Scientist: The target is the UPF0102 protein DCW74_03910 from Alteromonas: MSTVQGNAAEERAVSFLEEQGLSLCCRNYRTRRGELDIVMQDGETIVCVEVKYRKSRQFGQAVDFVTVKKLQRIQAAFAFYLLDNNLNPASTPLRIDVIAIDGDNLQWLKNIG

The starting nanobody, numbered sequentially along its chain, is: EVQLVESGGGVVQPGGSLRLSCAASGFTFKYVGMSWVRQAPGKGPEWVSSINGGGGRTLYADSVKGRFTISRDNSKNTLYLQMNSLRPEDTALYYCARDLGGYDERYYDYSSQGTLVTVSS

Computed backbone of the complex, before any changes:
Amino acid sequence: MSTVQGNAAEERAVSFLEEQGLSLCCRNYRTRRGELDIVMQDGETIVCVEVKYRKSRQFGQAVDFVTVKKLQRIQAAFAFYLLDNNLNPASTPLRIDVIAIDGDNLQWLKNIG
Amino acid sequence: EVQLVESGGGVVQPGGSLRLSCAASGFTFKYVGMSWVRQAPGKGPEWVSSINGGGGRTLYADSVKGRFTISRDNSKNTLYLQMNSLRPEDTALYYCARDLGGYDERYYDYSSQGTLVTVSS
Repeated sequence: MSTVQGNAAEERAVSFLEEQGLSLCCRNYRTRRGELDIVMQDGETIVCVEVKYRKSRQFGQAVDFVTVKKLQRIQAAFAFYLLDNNLNPASTPLRIDVIAIDGDNLQWLKNIG
Repeated sequence: EVQLVESGGGVVQPGGSLRLSCAASGFTFKYVGMSWVRQAPGKGPEWVSSINGGGGRTLYADSVKGRFTISRDNSKNTLYLQMNSLRPEDTALYYCARDLGGYDERYYDYSSQGTLVTVSS
């Protein structure tokens, strides 16, 4: 049984990344200082995946960059995530990726932070 | 493929104890949260308890706090539920589920078949 509740963009992003060999760890991890949309495992690397949905080409430029403010929030949430899961920061590789969805097109931007 | 196999159910008198186990395979167990869910006859599923991948955060339904303890052994890929001071209203089918929710939400994508716990005199 593989029922997943969430928006269609997140489901599509997770399915794509699973086809690439990543495994889903958790969704919507929230802290007072930030949040992680999707957390996945890529081998030994823990990956925070930010999903961006573009409504038109006029808004596609925002997808190429996560704001500095958003990146700082992601990094803060990662610190809490490691603590919560008893993972050693010195020995746990971390990565931040973006999945940009523009209609039928999906773009994977690896290691943006 | 993800597989979750539970055991430890049975019949017990009120006030008794049972320990449920859930053996996991097909994924990196230590990175993924787990939950216990129960379903009493004629009722819908009821969340019982959750634990994160590392074991550092546990959550309990009010109805079981102080009586039930969730734990995991990541070296054995096994989830546990220690149920003490059992009451007739704890009678239900208990199953474990892989829980991808971060903190404030439950998000099950795979579950076990369930093991029956009956509390009666």

Colleague: All structures here are predicted, and every binding outcome is inferred from them rather than measured.

Scientist: Does binding rise after changing the binder's Leu100 to Ile, Tyr107 to Arg and Asp109 to Ser?

Colleague: No, predicted binding falls. Leu100 rests on target Leu24 and Cys25, Tyr107 lies against target Arg27 and hydrogen-bonds to it, and Asp109 has no steady partner. The mutant cannot be placed reliably. Arg107 might repel Arg27, but the three effects cannot be separated.

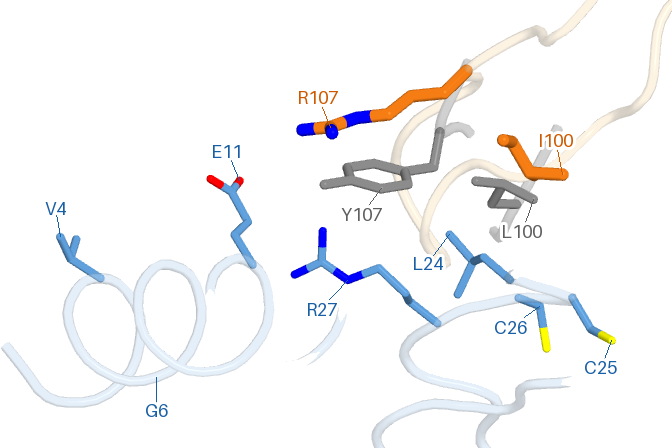
Leu100 to Ile and Tyr107 to Arg, with old side chains gray, new ones orange, and target residues including Leu24, Cys25 and Arg27 blue. The close-ups each come from a single predicted structure, whose polar contacts are dashed; the text counts only contacts that most of the models share.

Scientist: Does Asp109 to Phe enhance the nanobody's binding?

Colleague: No, it reduces modelled binding and leaves the pose uncertain. Since Asp109 makes no lasting contact with the target, the contacts do not explain this.

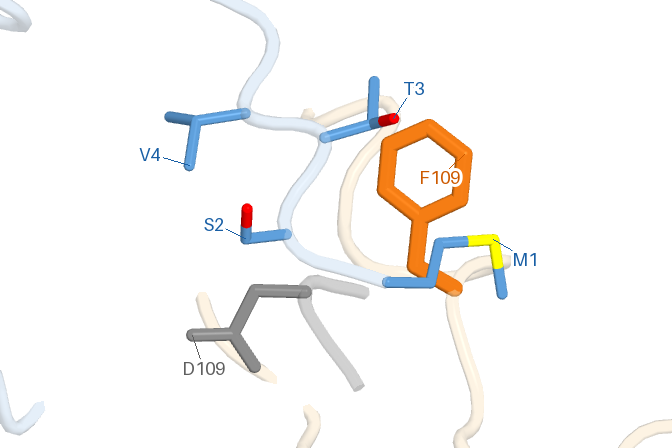
Asp109 to Phe, overlaid on the earlier pose, near target Met1 through Val4.

Scientist: What does binder Tyr31 to Val do to affinity?

Colleague: It leaves predicted affinity about the same, so the start remains the incumbent. Tyr31 touches target Cys25, Gln41, Ile46 and Leu87, while the smaller valine reaches only Cys25. Target Arg27 loses its hydrogen bond to binder Tyr107 but gains a salt bridge with binder Glu105, which may compensate.

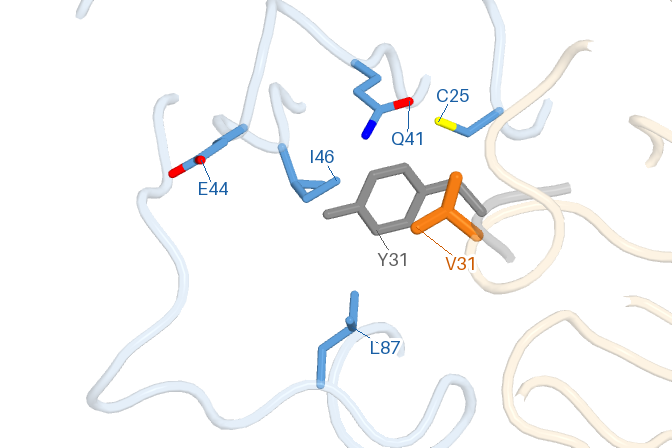
Tyr31 to Val beside target Cys25, Gln41, Ile46 and Leu87.

Scientist: Where does the Gly54 to Glu mutant stand against the incumbent?

Colleague: Behind it in the predictions. The Gly54 backbone hydrogen-bonds to target Asn85 and Asn86, and no dependable pose emerges with glutamate. That close approach may favor glycine's small size and flexibility.

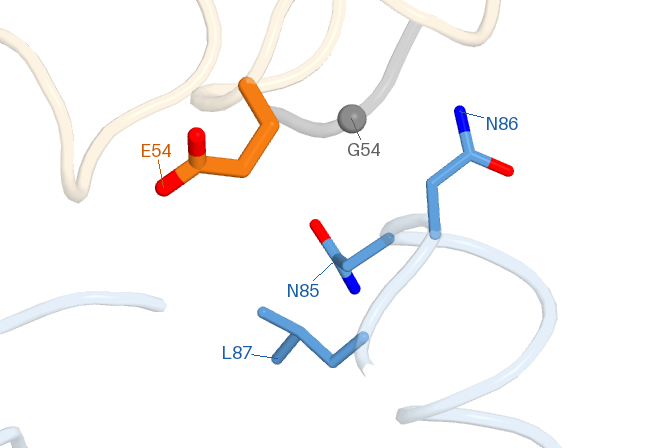
Gly54 to Glu beside target Asn85, Asn86 and Leu87.

Scientist: What is the predicted consequence of binder Gly54 to Ile?

Colleague: Decline. The same backbone bonds are at stake, and placement is again uncertain. Isoleucine is neutral, suggesting that charge alone is not the problem here.

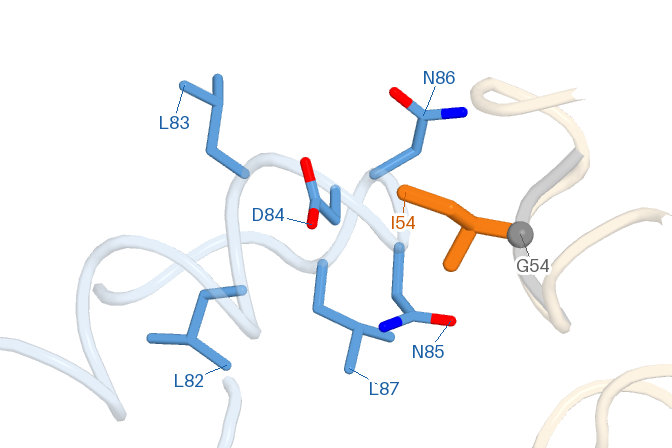
Gly54 to Ile, overlaid on the earlier pose, near target Asp84, Asn85 and Asn86.

Scientist: Does binding rise with the binder replacements Gly102 to Ser and Tyr107 to Asn?

Colleague: No, it is predicted to fall. Both original residues hold target Arg27, Gly102 backbone to backbone and Tyr107 through packing and a hydrogen bond. The pair may loosen that grip, though the mutant's structure is too uncertain to tell.

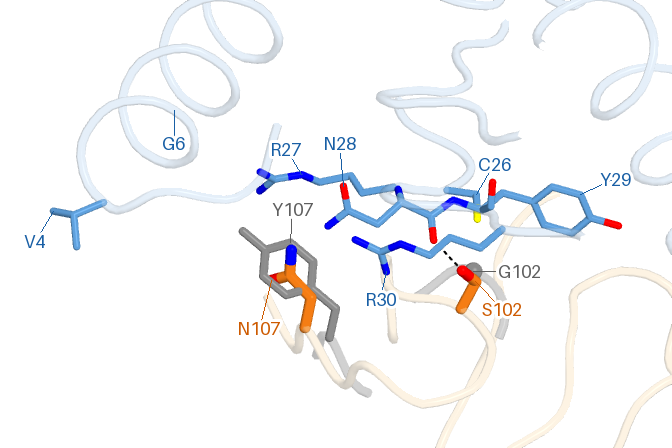
Gly102 to Ser and Tyr107 to Asn near target Arg27, Asn28 and Tyr29.

Scientist: Does the mutant with Leu100 to Trp and Tyr107 to His enhance binding?

Colleague: No, computed binding is reduced, with no trustworthy pose. Tryptophan might crowd target Leu24 and Cys25, where leucine fits, or histidine might cover target Arg27 less well than tyrosine.

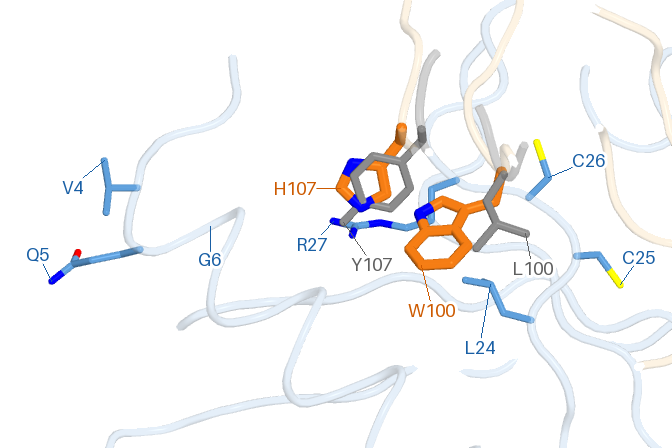
Leu100 to Trp and Tyr107 to His near target Leu24, Cys25 and Arg27.

Scientist: What does binder Arg57 to Tyr do to affinity?

Colleague: It reduces expected affinity. Arg57 forms a salt bridge with Asp84 on a target helix. Neutral tyrosine cannot supply that charge pairing, which may be why the mutant finds no convincing placement.

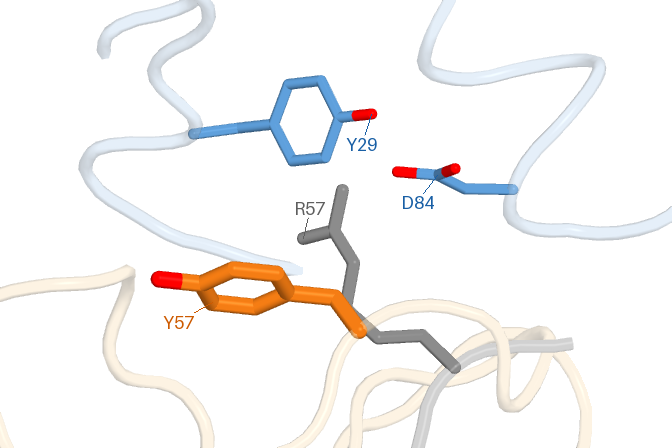
Arg57 to Tyr beside target Tyr29 and Asp84.

Scientist: Where does Tyr31 to Phe put the binder relative to the incumbent?

Colleague: Ahead in predicted binding, so Phe31 is carried forward. It keeps target Gln41, Ile46 and Leu87 but loses Cys25, and binder Thr28 stops packing against Gln41. Those losses do not explain a gain, though this largely nonpolar patch may prefer a ring without the hydroxyl.

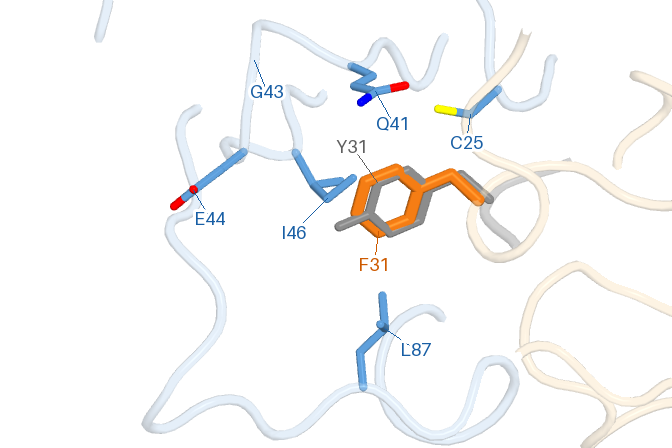
Tyr31 to Phe beside target Cys25, Gln41, Ile46 and Leu87.

Scientist: Give me the prediction for binder Asn52 to Arg, Leu100 to Tyr and Gly102 to Ser.

Colleague: Decline. Position 52 trades a hydrogen bond to the backbone of target Asp84 for packing against Tyr29, Asp84 and Asn85. Tyr100 retains leucine's contacts. Ser102 gives up the backbone bond to target Arg27, instead bonding to Asn28's backbone and touching Tyr29. Binder Arg57 and Tyr103 gain contacts with Asp84, while binder Thr28 loses its bond to target Gln41. The lost bonds may outweigh the additions, but no single replacement can be blamed.

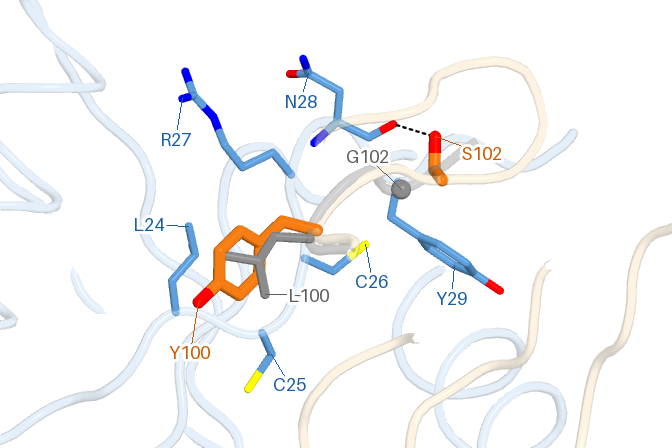
Leu100 to Tyr and Gly102 to Ser along target Leu24 through Tyr29.

Scientist: Does binding rise after binder Phe31 to Leu, Leu100 to Val and Tyr103 to Leu?

Colleague: Yes, modelled binding rises, and all three enter the incumbent. Leu31 keeps phenylalanine's partners, regains target Cys25 and bonds through its backbone to target Tyr81. Val100 keeps target Leu24, Cys25 and the backbone bond to Arg27, and now also packs against Arg27. Tyr103 only grazes target Asn28 and Arg30, and Leu103 has no steady partner here. Binder Gly53 and Gly54 lose their bonds to target Asn85. A better fit at 31 and 100 is plausible, but neither is isolated.

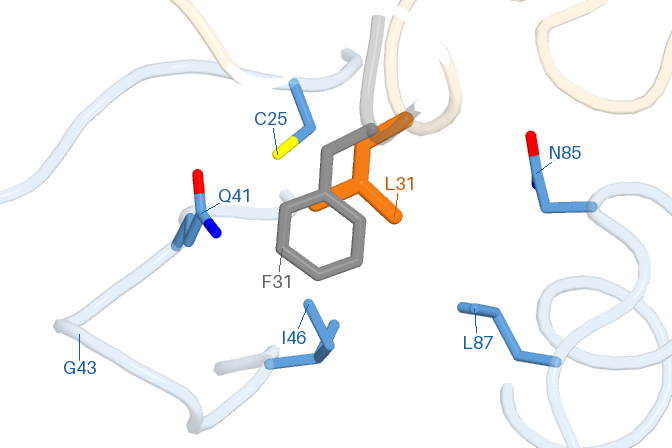
Phe31 to Leu beside target Cys25, Gln41, Ile46 and Leu87.

Scientist: Does Gly101 to Pro enhance the nanobody's binding?

Colleague: No, it greatly reduces predicted binding, and no reliable pose remains. Gly101 only brushes target Arg27, but both its neighbors bond to that residue's backbone. Proline's rigid ring may prevent the loop shape they need.

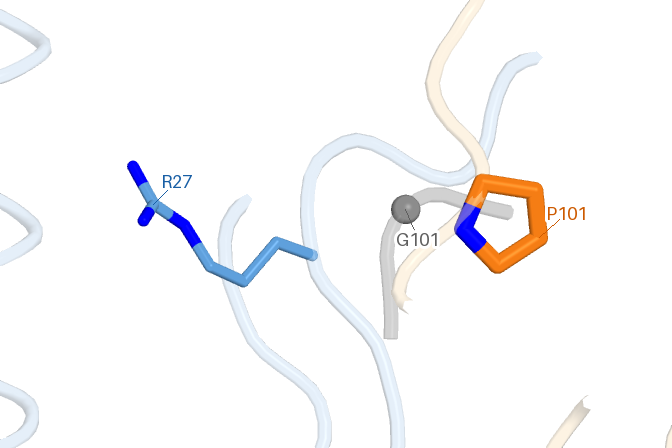
Gly101 to Pro, overlaid on the earlier pose, beside target Arg27.

Scientist: What does binder Gly54 to Arg do to affinity?

Colleague: It sharply reduces computed affinity. Arginine lies against target Asn85 and Asn86, but glycine's backbone bond to Asn86 disappears, as does binder Leu31's bond to target Tyr81. Together with glutamate and isoleucine, this suggests that bulk is unwelcome here whatever the charge.

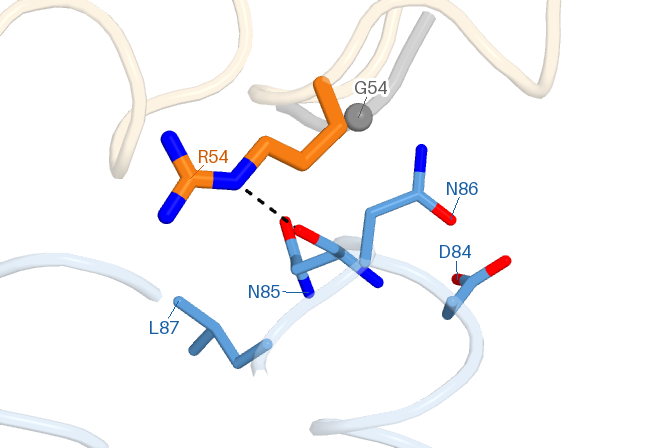
Gly54 to Arg beside target Asp84 through Leu87.

Scientist: Where does the mutant with Thr28 to Ala and Val100 to Ala stand?

Colleague: Far behind the incumbent, by prediction. Ala28 lacks the hydroxyl to bond with target Gln41. Ala100 retains target Leu24 and the backbone bond to Arg27, but no longer packs against Cys25 or Arg27. Either loss could matter, and new contact between binder Tyr107 and Leu24 does not make up the difference.

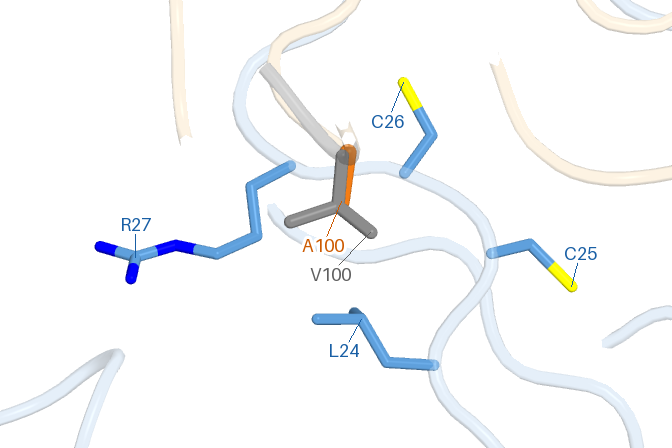
Val100 to Ala beside target Leu24 through Arg27.

Scientist: Briefly, what follows from binder Gly53 to Thr, Arg57 to Gly and Gly101 to Tyr?

Colleague: A steep predicted decline. In the incumbent, these residues only skim target Asn85, Asp84 and Arg27, respectively, and the mutant has no credible placement. Removing two glycines and adding another may reshape the binding loops.

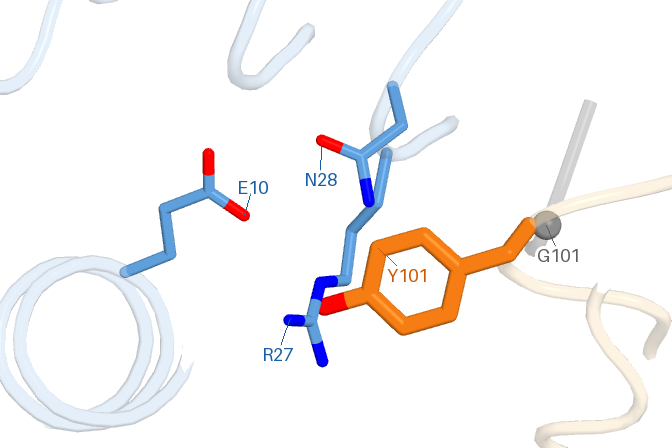
Gly101 to Tyr, overlaid on the earlier pose, near target Glu10, Arg27 and Asn28.

Scientist: Does binding rise after binder Tyr108 to Phe?

Colleague: No, predicted binding stays about flat, and the incumbent is unchanged. Neither ring makes steady contact with the target.

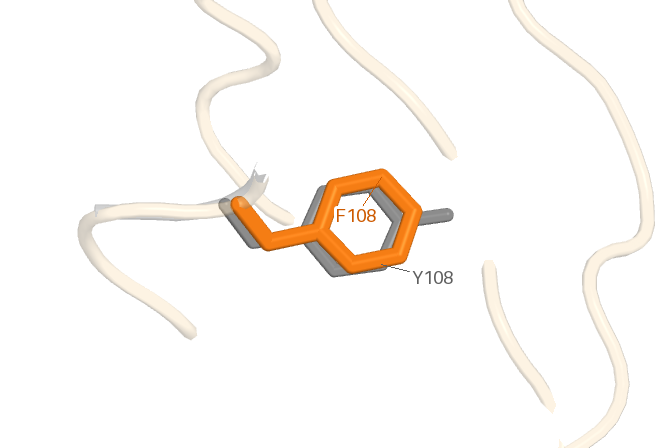
Tyr108 to Phe, with no target residue close enough to draw.

Scientist: Does binder Tyr107 to Leu together with Tyr108 to Phe enhance binding?

Colleague: Yes, it enhances modelled binding, and both are kept. Leu107 still rests against target Arg27, without tyrosine's hydrogen bond, while Phe108 stays off the interface. Since Phe108 alone changes little, Leu107 probably drives the gain, perhaps by suiting the nonpolar stem of arginine's side chain.

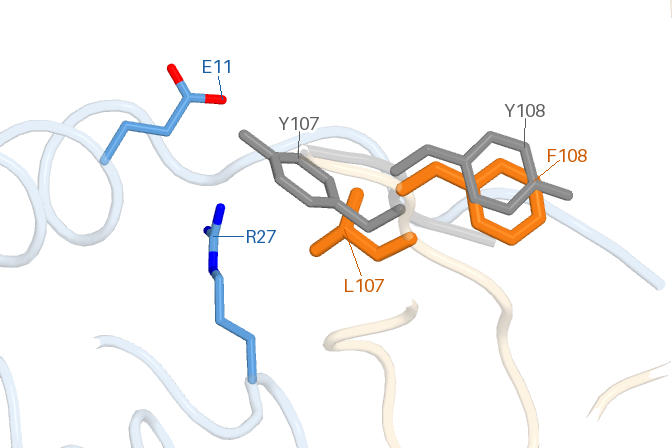
Tyr107 to Leu and Tyr108 to Phe with target Glu11 and Arg27.

Scientist: What does binder Gly101 to Trp do to affinity?

Colleague: It cuts expected affinity severely. Glycine scarcely meets target Cys26 and Arg27, whereas tryptophan presses on Arg27 and Asn28. However, binder Leu103 loses the packing it now has against target Tyr29, and binder Glu105 loses its hydrogen bond to Asn28. As with proline, replacing this glycine seems to disturb the surrounding loop.

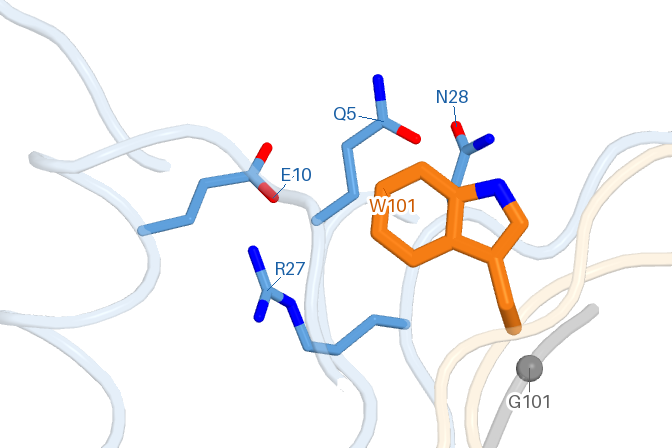
Gly101 to Trp near target Gln5, Glu10, Arg27 and Asn28.

Scientist: Which design is best overall?

Colleague: The one carrying Tyr31 to Leu, Leu100 to Val, Tyr103 to Leu, Tyr107 to Leu and Tyr108 to Phe. It is predicted to bind far better than the start, with moderate confidence in its interface. Its sequence is: EVQLVESGGGVVQPGGSLRLSCAASGFTFKLVGMSWVRQAPGKGPEWVSSINGGGGRTLYADSVKGRFTISRDNSKNTLYLQMNSLRPEDTALYYCARDVGGLDERLFDYSSQGTLVTVSS

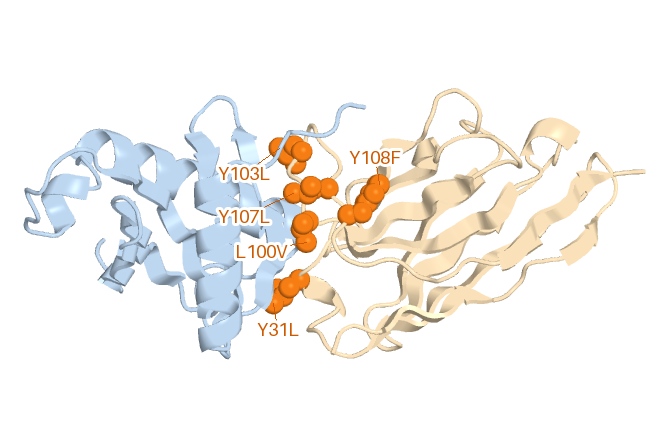
The whole final complex, with the target pale blue, the binder pale orange and side chains that differ from the start as orange spheres.

Scientist: What does this target want from a binder?

Colleague: The predictions favor medium-sized nonpolar side chains framed by polar bonds. Binder Leu31 covers target Cys25, Gln41, Ile46 and Leu87. Along the target strand, binder Val100 meets Leu24 and Cys25, and binder Leu107 and Leu103 rest on target Arg27 and Tyr29, respectively. The backbones of binder Val100 and Gly102 pair with that of Arg27. Around them, binder Thr28 bonds to target Gln41, binder Glu105 to target Asn28 and binder Gly53 to target Asn85, while target Asp84 takes a bond to its backbone from binder Asn52 and a salt bridge from binder Arg57.

The predictions also favor keeping the binder's glycines at 54 and 101 and its positive charge at 57. Large aromatics or alanine at 100 and serine at 102 look best avoided, though that evidence comes only from combined replacements. Extra contacts tend not to pay when they displace the hydrogen bonds of the binding loops.